# Mutating a minibinder against a DUF3887 protein

The target is a DUF3887 domain-containing protein from Actinocatenispora sera. Its binding site combines an exposed strand edge, nearby helices and a hydrophobic surface bordered by charged residues.

Target sequence: MTRHDRQETVDTGEHDPLTEVIAAHDALRAADRRLHRAVRAARSAGETWEVIGETLGITRQAAYQRFGRAGERSDTGLAPLPDAADRSVRILVDLTEGRWPAVVSRFSPRMAGAVDATRLAAVWAELTDSIGRYEGIGTTFVRRIGRHTVVDVAVRCEAGDATLRVAYDDGGAIAGLLVLPVAQT

Starting 69-residue binder: MYTKEDLEELFGSYFDTKNYTVKPETKNDDGKVEVFLRATNKDGKPVYLELFVFDKEEYELLKELLKNN

The predicted pose of the binder on its target:
């Protein structure tokens, strides 16, 4: 006798406000995917970011930031490597602790053929001599660039800040490794 | 293989600064050209760890980016 207090749930979709929110969100996402594909096709056809920006009514920089940098899909549509941020923090720790073989063991065959543990240690020593010892870690930022998952790790050192950039190939091996100082303002 | 766009995204913001000079180190191994980049500040002192390996085509694209800054 309290059953009249509740409306029976019926799968109509039109009466459920969350269903309409979900549907509108899905449509927006589908349109966004279509736009990304179209921009990628224009890039493949040779159009510049300046022209794409003009077409969309945004700046060259905004077009690049939305579709170039934030374009996490490669031509294959692959997502970034899972746990890439955690892997890159581990690599930073291994570098700061002098565990060169552990870092080299994660190199792609191409990297390992060019850089051994002795070379890695020497390059790290040059960095340390330049900007001082590691003091701490900041935020990470993960994205796709081409077929690579790229992670930037903010690094604080005694004489300035730097960015550790790690690029992973599709198999999850390290294909590239940079530490670049942050420009002083 | 890195495209020109990939190289611009990976290196462009760092190599567009006036704070340092970037020089390649080249190693020729079995007909493959392997290139490492080394940056120095305005005083000529090393300022970063760099361990990227490029093939010849990627290196030619990178040279264009470094020239045009």
């Amino acid at each position: 006798m309290t059953r009249h207090d509740r409306q029976e749930t019926v799968d109509t979709g039109e009466h459920d406000p969350l269903t309409e929110v979900i549907a509108a969100h899905d449509a927006l996402r589908a349109a966004d995917r279509r736009l990304h594909r179209a921009v990628r096709a224009a890039r493949s056809a040779g159009e510049t970011w300046e022209v794409i920006g003009e077409t969309l009514g945004i700046t060259r920089q905004a077009a690049y930031q939305r579709f170039g940098r934030a374009g996490e899909r490669s031509d294959t549509g692959l997502a970034p490597l899972p746990d890439a941020a955690d892997r890159s923090v581990r690599i930073l720790v291994d570098l700061t602790e002098g565990r060169w073989p552990a870092v080299v063991s994660r190199f792609s065959p191409r990297m390992a053929g060019a850089v051994d543990a002795t070379r890695l240690a020497a390059v790290w020593a040059e960095l340390t001599d330049s900007i001082g010892r590691y003091e701490g870690i900041g935020t990470t930022f993960v994205r796709r660039i081409g077929r690579h998952t790229v992670v930037d790790v903010a690094v604080r050192c005694e004489a300035g800040d730097a960015t550790l950039r790690v690029a992973y190939d599709d198999g999850g091996a390290i294909a590239g490794l940079l530490v670049l100082p942050v420009a002083q303002t | 293989m890195y495209t020109k766009e990939d190289l611009e995204e990976l290196f462009g913001s760092y190599f567009d600064t006036k704070n340092y000079t970037v020089k390649p180190e080249t190693k020729n191994d079995d007909g493959k050209v392997e290139v490492f980049l080394r940056a120095t500040n305005k005083d000529g002192k090393p300022v970063y760890l760099e361990l990227f390996v490029f093939d010849k085509e990627e290196y030619e694209l990178l040279k264009e980016l470094l020239k045009n800054n």

The binder's third strand pairs with the backbone of target Leu177 and Val179, while its first helix lies against target Ile145. All structures and binding outcomes here are computed rather than measured. Mutated residues always belong to the binder.

## Step 1: p.Glu50Met/p.Leu51Ile/p.Asp55Glu

On the third strand, Glu50 touches target Leu178, Leu51 touches target Val115 and Leu177, and Asp55 grazes target Arg110. The combination is predicted to improve binding and is carried forward. Ile51 keeps the backbone pairing and reaches target Met111, while Glu55 has no steady partner. Met50 plausibly suits the neighboring leucine better than a charged residue does, though its effect is not isolated.

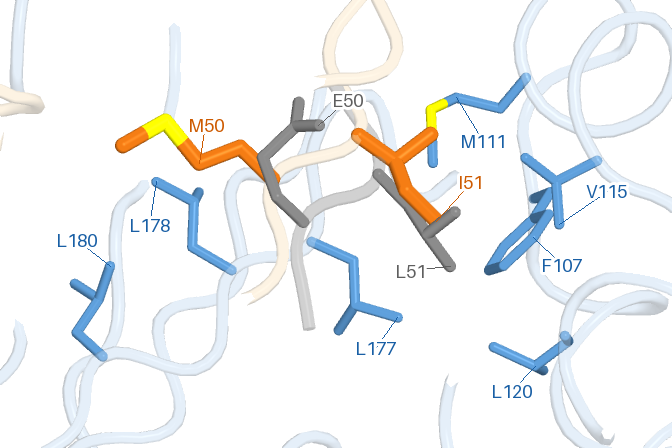
p.Leu51Ile/p.Glu50Met near target Met111, Val115 and Leu178, with old side chains gray, new ones orange and target residues blue. Here and below, any dashes link polar atoms that lie close in one sampled model; the discussion ignores those that don't recur across predictions.

## Step 2: p.Glu9Asp/p.Asp29Glu/p.Met50Ala/p.Phe52Gly

First-helix Glu9 forms salt bridges with target Arg69 and Arg143, as first-strand Asp29 does with target Arg110. Met50 and Phe52 cover target Leu178. These mutations are predicted to impair binding. No reliable bound arrangement emerges, perhaps because alanine and glycine remove hydrophobic surface and weaken the strand.

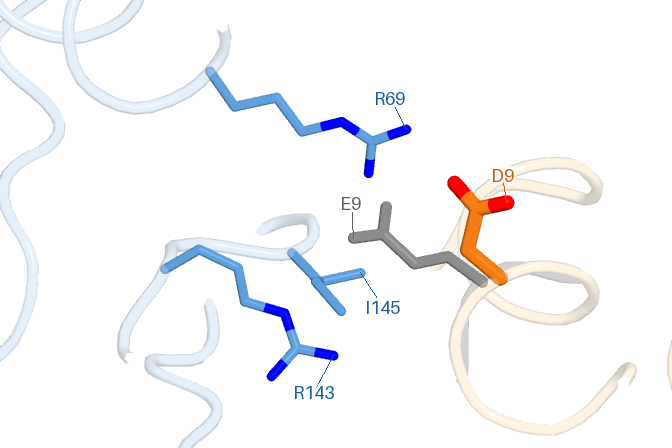
p.Glu9Asp overlaid on the earlier pose, near target Arg69, Arg143 and Ile145.

## Step 3: p.Glu9Gln/p.Tyr14Arg/p.Lys27Arg/p.Phe36Ala

Besides the salt-bridging Glu9, this step changes loop Tyr14 on target Leu180, Lys27 near target Gly113, and second-strand Phe36 against target Val115, Arg119 and Val123. It is predicted to destabilize the complex. The new contacts are uncertain, but losing an acid and aromatic packing could be responsible.

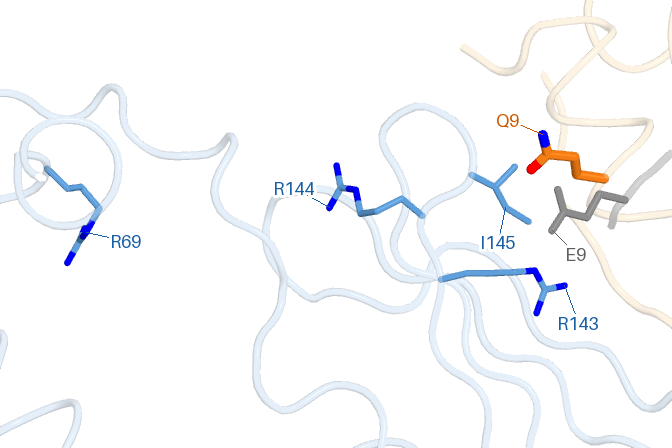
p.Glu9Gln beside target Arg69, Arg143 and Ile145.

## Step 4: p.Leu10Val/p.Phe11Arg/p.Tyr14Trp/p.Phe36Met

In the first helix, Leu10 meets target Ile145 and Val150, and Phe11 meets target Leu178. Tyr14 and Phe36 sit as before. The set is predicted to impair binding severely. The binder cannot be placed reliably; a charge facing the target leucine is one possible cause.

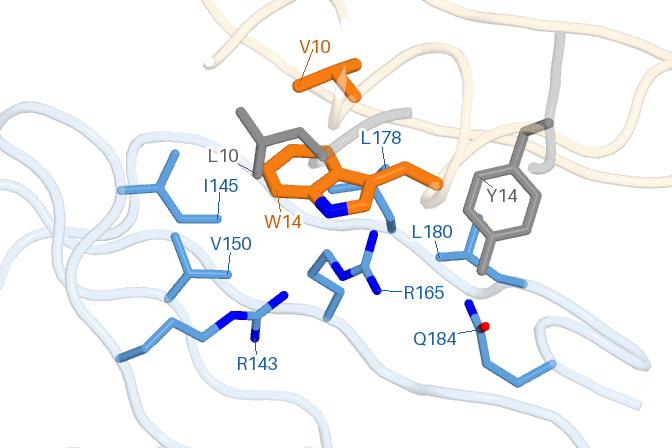
p.Tyr14Trp/p.Leu10Val overlaid on the earlier pose, near target Ile145, Val150 and Leu180.

## Step 5: p.Lys32Tyr

Second-strand Lys32 lies against target Arg110. Replacing it is predicted to improve binding greatly, giving the best design so far. Tyr32 touches the same arginine, and binder Leu49 gains packing with target Val179, although binder Glu34 loses its salt bridge to target Arg110. Tyrosine probably relieves repulsion between positive charges while offering the arginine an aromatic face.

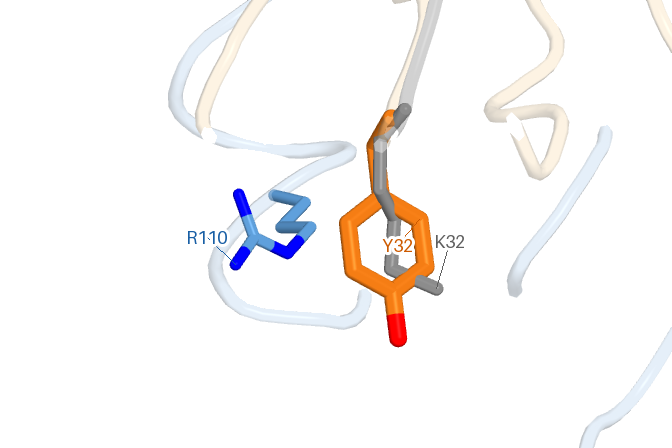
p.Lys32Tyr beside target Arg110.

## Step 6: p.Phe52Gln

Third-strand Phe52 nestles among target His148, Ala167, Gly176 and Leu178. Glutamine here is predicted to destabilize the complex. It retains only the glycine contact, suggesting that a smaller, polar side chain cannot replace the ring's packing.

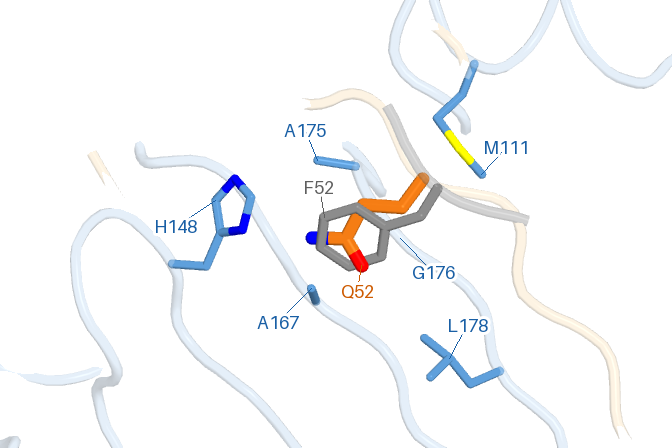
p.Phe52Gln among target His148, Ala167, Gly176 and Leu178.

## Step 7: p.Tyr32Gln/p.Tyr48Phe/p.Glu55Thr

Tyr32 rests on target Arg110, third-strand Tyr48 on target Leu180 and Pro181, and Glu55 now on target Arg147. Together the mutations are predicted to impair binding sharply. Gln32 and Phe48 keep those partners, but Thr55 leaves its own, and binder Asp29 loses its salt bridge. Given step 5, removing the ring at position 32 is a reasonable suspect.

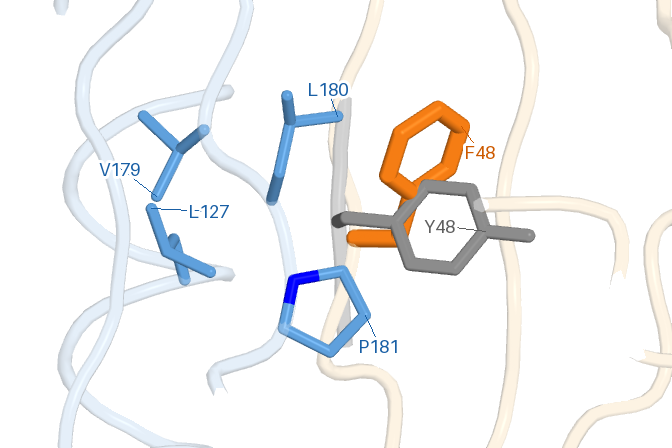
p.Tyr48Phe near target Leu180 and Pro181.

## Step 8: p.Ser13Tyr/p.Ile51Thr/p.Phe54Pro/p.Glu58Asp

Loop Ser13 grazes target Leu180, and Ile51 contacts target Met111 and Val115. Phe54 brushes target Arg147, which pairs with second-helix Glu58. This set is predicted to destabilize the complex greatly, leaving no dependable structure. Proline lacks a backbone amide hydrogen and may distort the pairing strand, while threonine offers less hydrophobic surface.

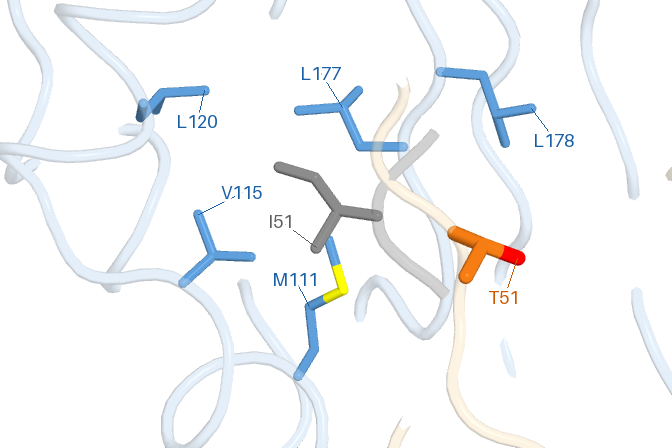
p.Ile51Thr near target Met111, Val115 and Leu177.

## Step 9: p.Tyr2Leu

In the N-terminal loop, Tyr2 touches target Ile145 and Gly146 and hydrogen-bonds to target His148. Leucine is predicted to impair binding. It touches only the histidine, without the hydrogen bond, so tyrosine's reach and hydroxyl appear useful in this design.

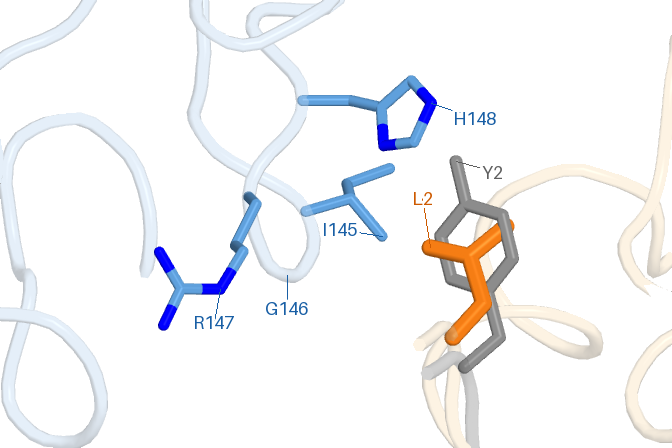
p.Tyr2Leu beside target Ile145, Gly146 and His148.

## Step 10: p.Tyr20Trp/p.Phe52Met/p.Phe54His

Loop Tyr20 has no steady partner, Phe52 fills the patch around target Ala167, and Phe54 skims target Arg147. Changing them is predicted to impair binding markedly. Trp20 reaches target Pro181, but Met52 keeps only target Gly176, His54 makes no lasting contact, and binder Val53 loses backbone pairing with target Ala175. This end of the strand seems to loosen.

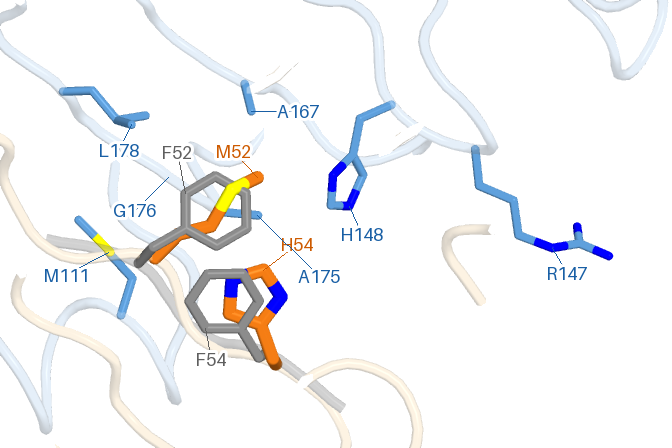
p.Phe52Met/p.Phe54His near target Arg147, Ala167 and Gly176.

## Step 11: p.Glu9Arg/p.Phe36Tyr/p.Arg38Glu/p.Phe52Leu

Glu9 lies near target Arg143 and Arg165, Phe36 meets target Arg119 and Val123, second-strand Arg38 pairs with target Glu126, and Phe52 sits as before. The combination is predicted to destabilize the complex severely. Its geometry is uncertain, but both charge reversals would probably bring like charges together.

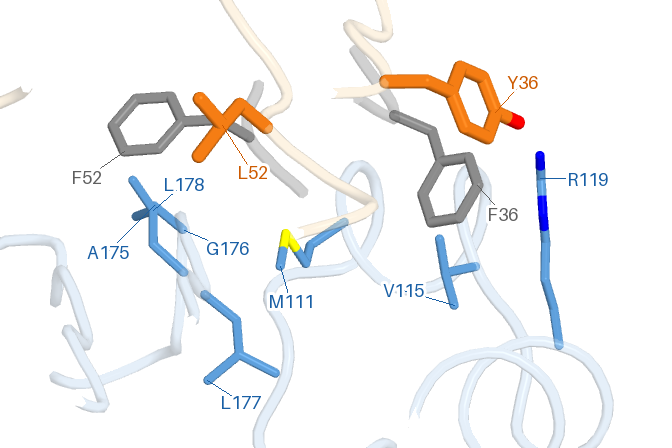
p.Phe52Leu/p.Phe36Tyr overlaid on the earlier pose, near target Val115, Arg119 and Leu178.

## Step 12: p.Asp6Glu/p.Pro46Ile/p.Phe52Gln/p.Val53Glu

First-helix Asp6 touches target Ile145, and loop Pro46 meets target Glu126 and Ser130. Beside Phe52 and its patch, Val53 contacts target Arg110 and Met111. These mutations are predicted to stabilize the complex and are kept.

Glu6 and Ile46 preserve the earlier contacts, and Gln52 hydrogen-bonds to the backbone of target Ala175. Glu53 adds a salt bridge to target Arg110 and a hydrogen bond to target Ser108. Since p.Phe52Gln alone is unfavorable, its companions apparently compensate, most plausibly through Glu53.

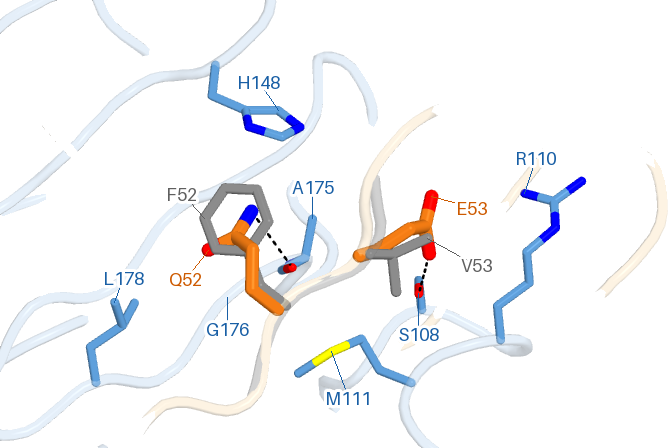
p.Val53Glu/p.Phe52Gln near target Ser108, Arg110 and Ala175, with the old binder overlaid on the new pose.

## Step 13: p.Tyr2Met/p.Glu34Val/p.Phe36Ile/p.Thr40Arg

Tyr2 hydrogen-bonds to target His148. Along the second strand, Glu34 touches target Arg110 and Ala114, Phe36 touches target Val115, Arg119 and Val123, and Thr40 has no steady partner. The set is predicted to improve binding and becomes the best design so far.

Val34 adds target Met111, and Arg40 forms a salt bridge with target Glu126. Met2 touches only the histidine, and Ile36 only target Val115. The binder shifts: its Glu9 pairs with target Arg143, while its Leu10 and Phe11 lose packing. The gains may outweigh these losses, but no single mutation can be credited.

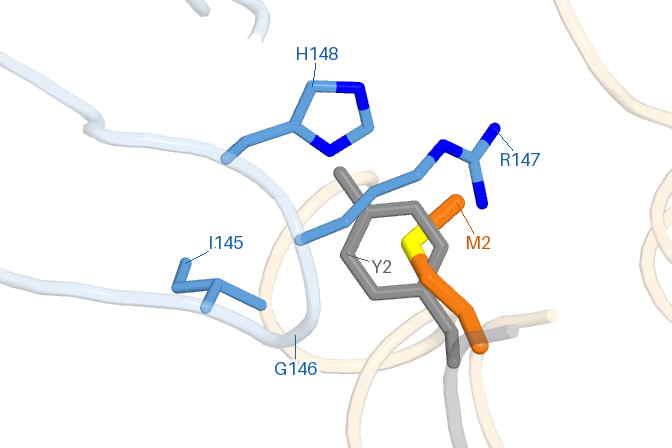
p.Tyr2Met beside target Ile145, Gly146 and His148.

## Step 14: p.Ser13Gly/p.Asn19Glu/p.Val22Ile

Ser13 now hydrogen-bonds to target Gln184, whereas loop Asn19 and first-strand Val22 lack steady partners. The mutations are predicted to leave binding essentially unchanged and are not kept. None of the new residues engages the target. The serine's bond may matter little, or be offset as binder Leu10 regains target Val150.

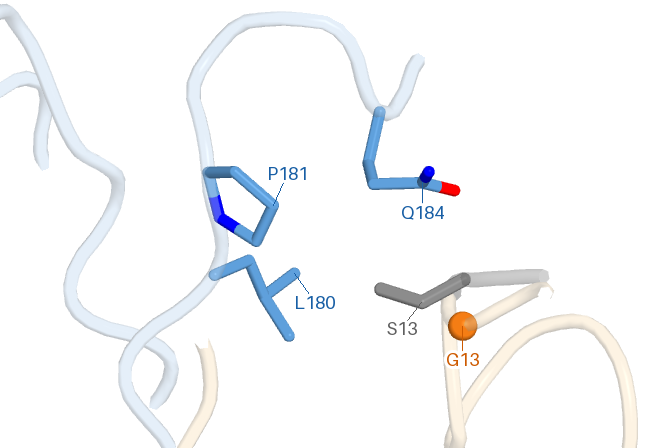
p.Ser13Gly near target Leu180, Pro181 and Gln184.

## Step 15: p.Leu10Ile/p.Arg40Met/p.Glu53Ala/p.Glu58Asn

Leu10 makes a backbone hydrogen bond to target Arg165. Arg40, Glu53 and Glu58 form salt bridges with target Glu126, Arg110 and Arg147, respectively. Replacing them is predicted to impair binding greatly. Ile10 gains packing with target Ile145 and Val150, but those salt bridges vanish, suggesting that the charge pairs matter collectively.

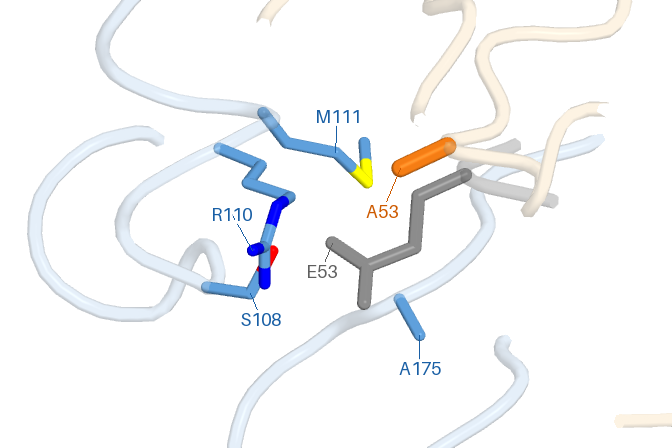
p.Glu53Ala near target Ser108, Arg110 and Ala175.

## Step 16: p.Asp16Pro/p.Asp29Arg/p.Tyr48Leu

Loop Asp16 has no steady partner, Asp29 touches target Arg110, and Tyr48 spans target Leu180 and Pro181. This combination is predicted to destabilize the complex strongly. Leu48 loses the proline contact, Arg29 lies against target Arg110 and Gly113, and Pro16 stays unengaged. Charge repulsion and reduced packing may both contribute.

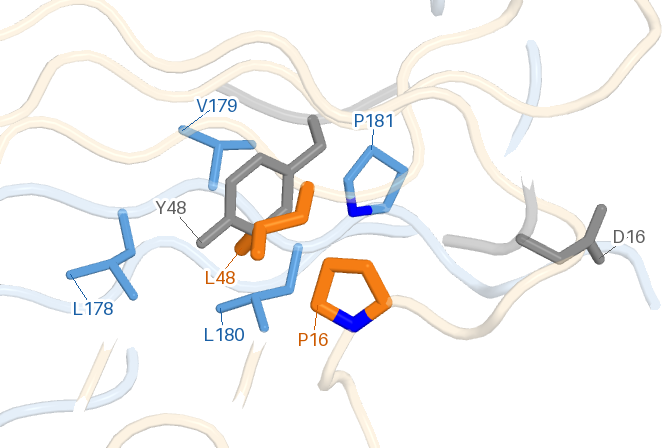
p.Tyr48Leu/p.Asp16Pro with target Leu180 and Pro181.

## The final design

The overall best design comes from step 13 and carries the mutations of steps 1, 5, 12 and 13. Together they are predicted to improve binding greatly over the start.

Final sequence: MMTKEELEELFGSYFDTKNYTVKPETKNDDGYVVVILRARNKDGKIVYLMIQEFEKEEYELLKELLKNN

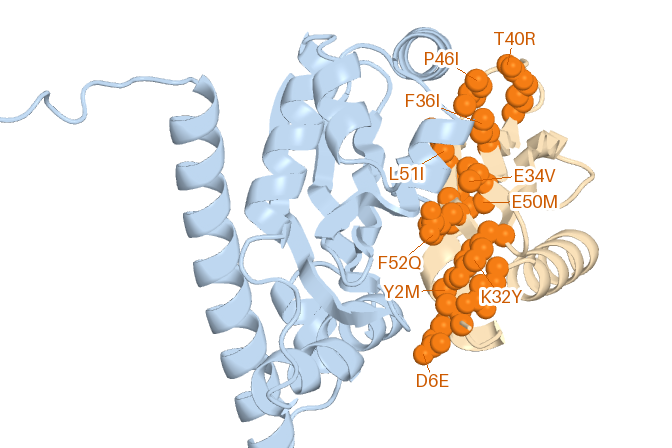
The final complex, with the target pale blue, the binder pale orange and side chains that differ from the start as orange spheres.

## What this target wants from a binder

The predictions favor a strand whose positions 49, 51 and 53 pair with the backbone of target Val179, Leu177 and Ala175. Hydrophobic side chains at binder positions 34, 36 and 49 to 51 cover the adjoining surface, and Tyr48 spans target Leu180 and Pro181.

Around target Arg110, the clearest preference is tyrosine over lysine at binder position 32, accompanied in the best design by acids at 29 and 53. Elsewhere, the favored design matches charges: binder glutamates at 9, 25, 55 and 58 face target arginines, and binder arginines at 38 and 40 face target Glu126.

Mostly on the evidence of combined mutations, the predictions disfavor reversing or removing these charges and putting glycine or proline in the pairing strand. Replacing the ring at binder position 2 or 52 is unfavorable in isolation, and is tolerated here only alongside mutations that add contacts elsewhere.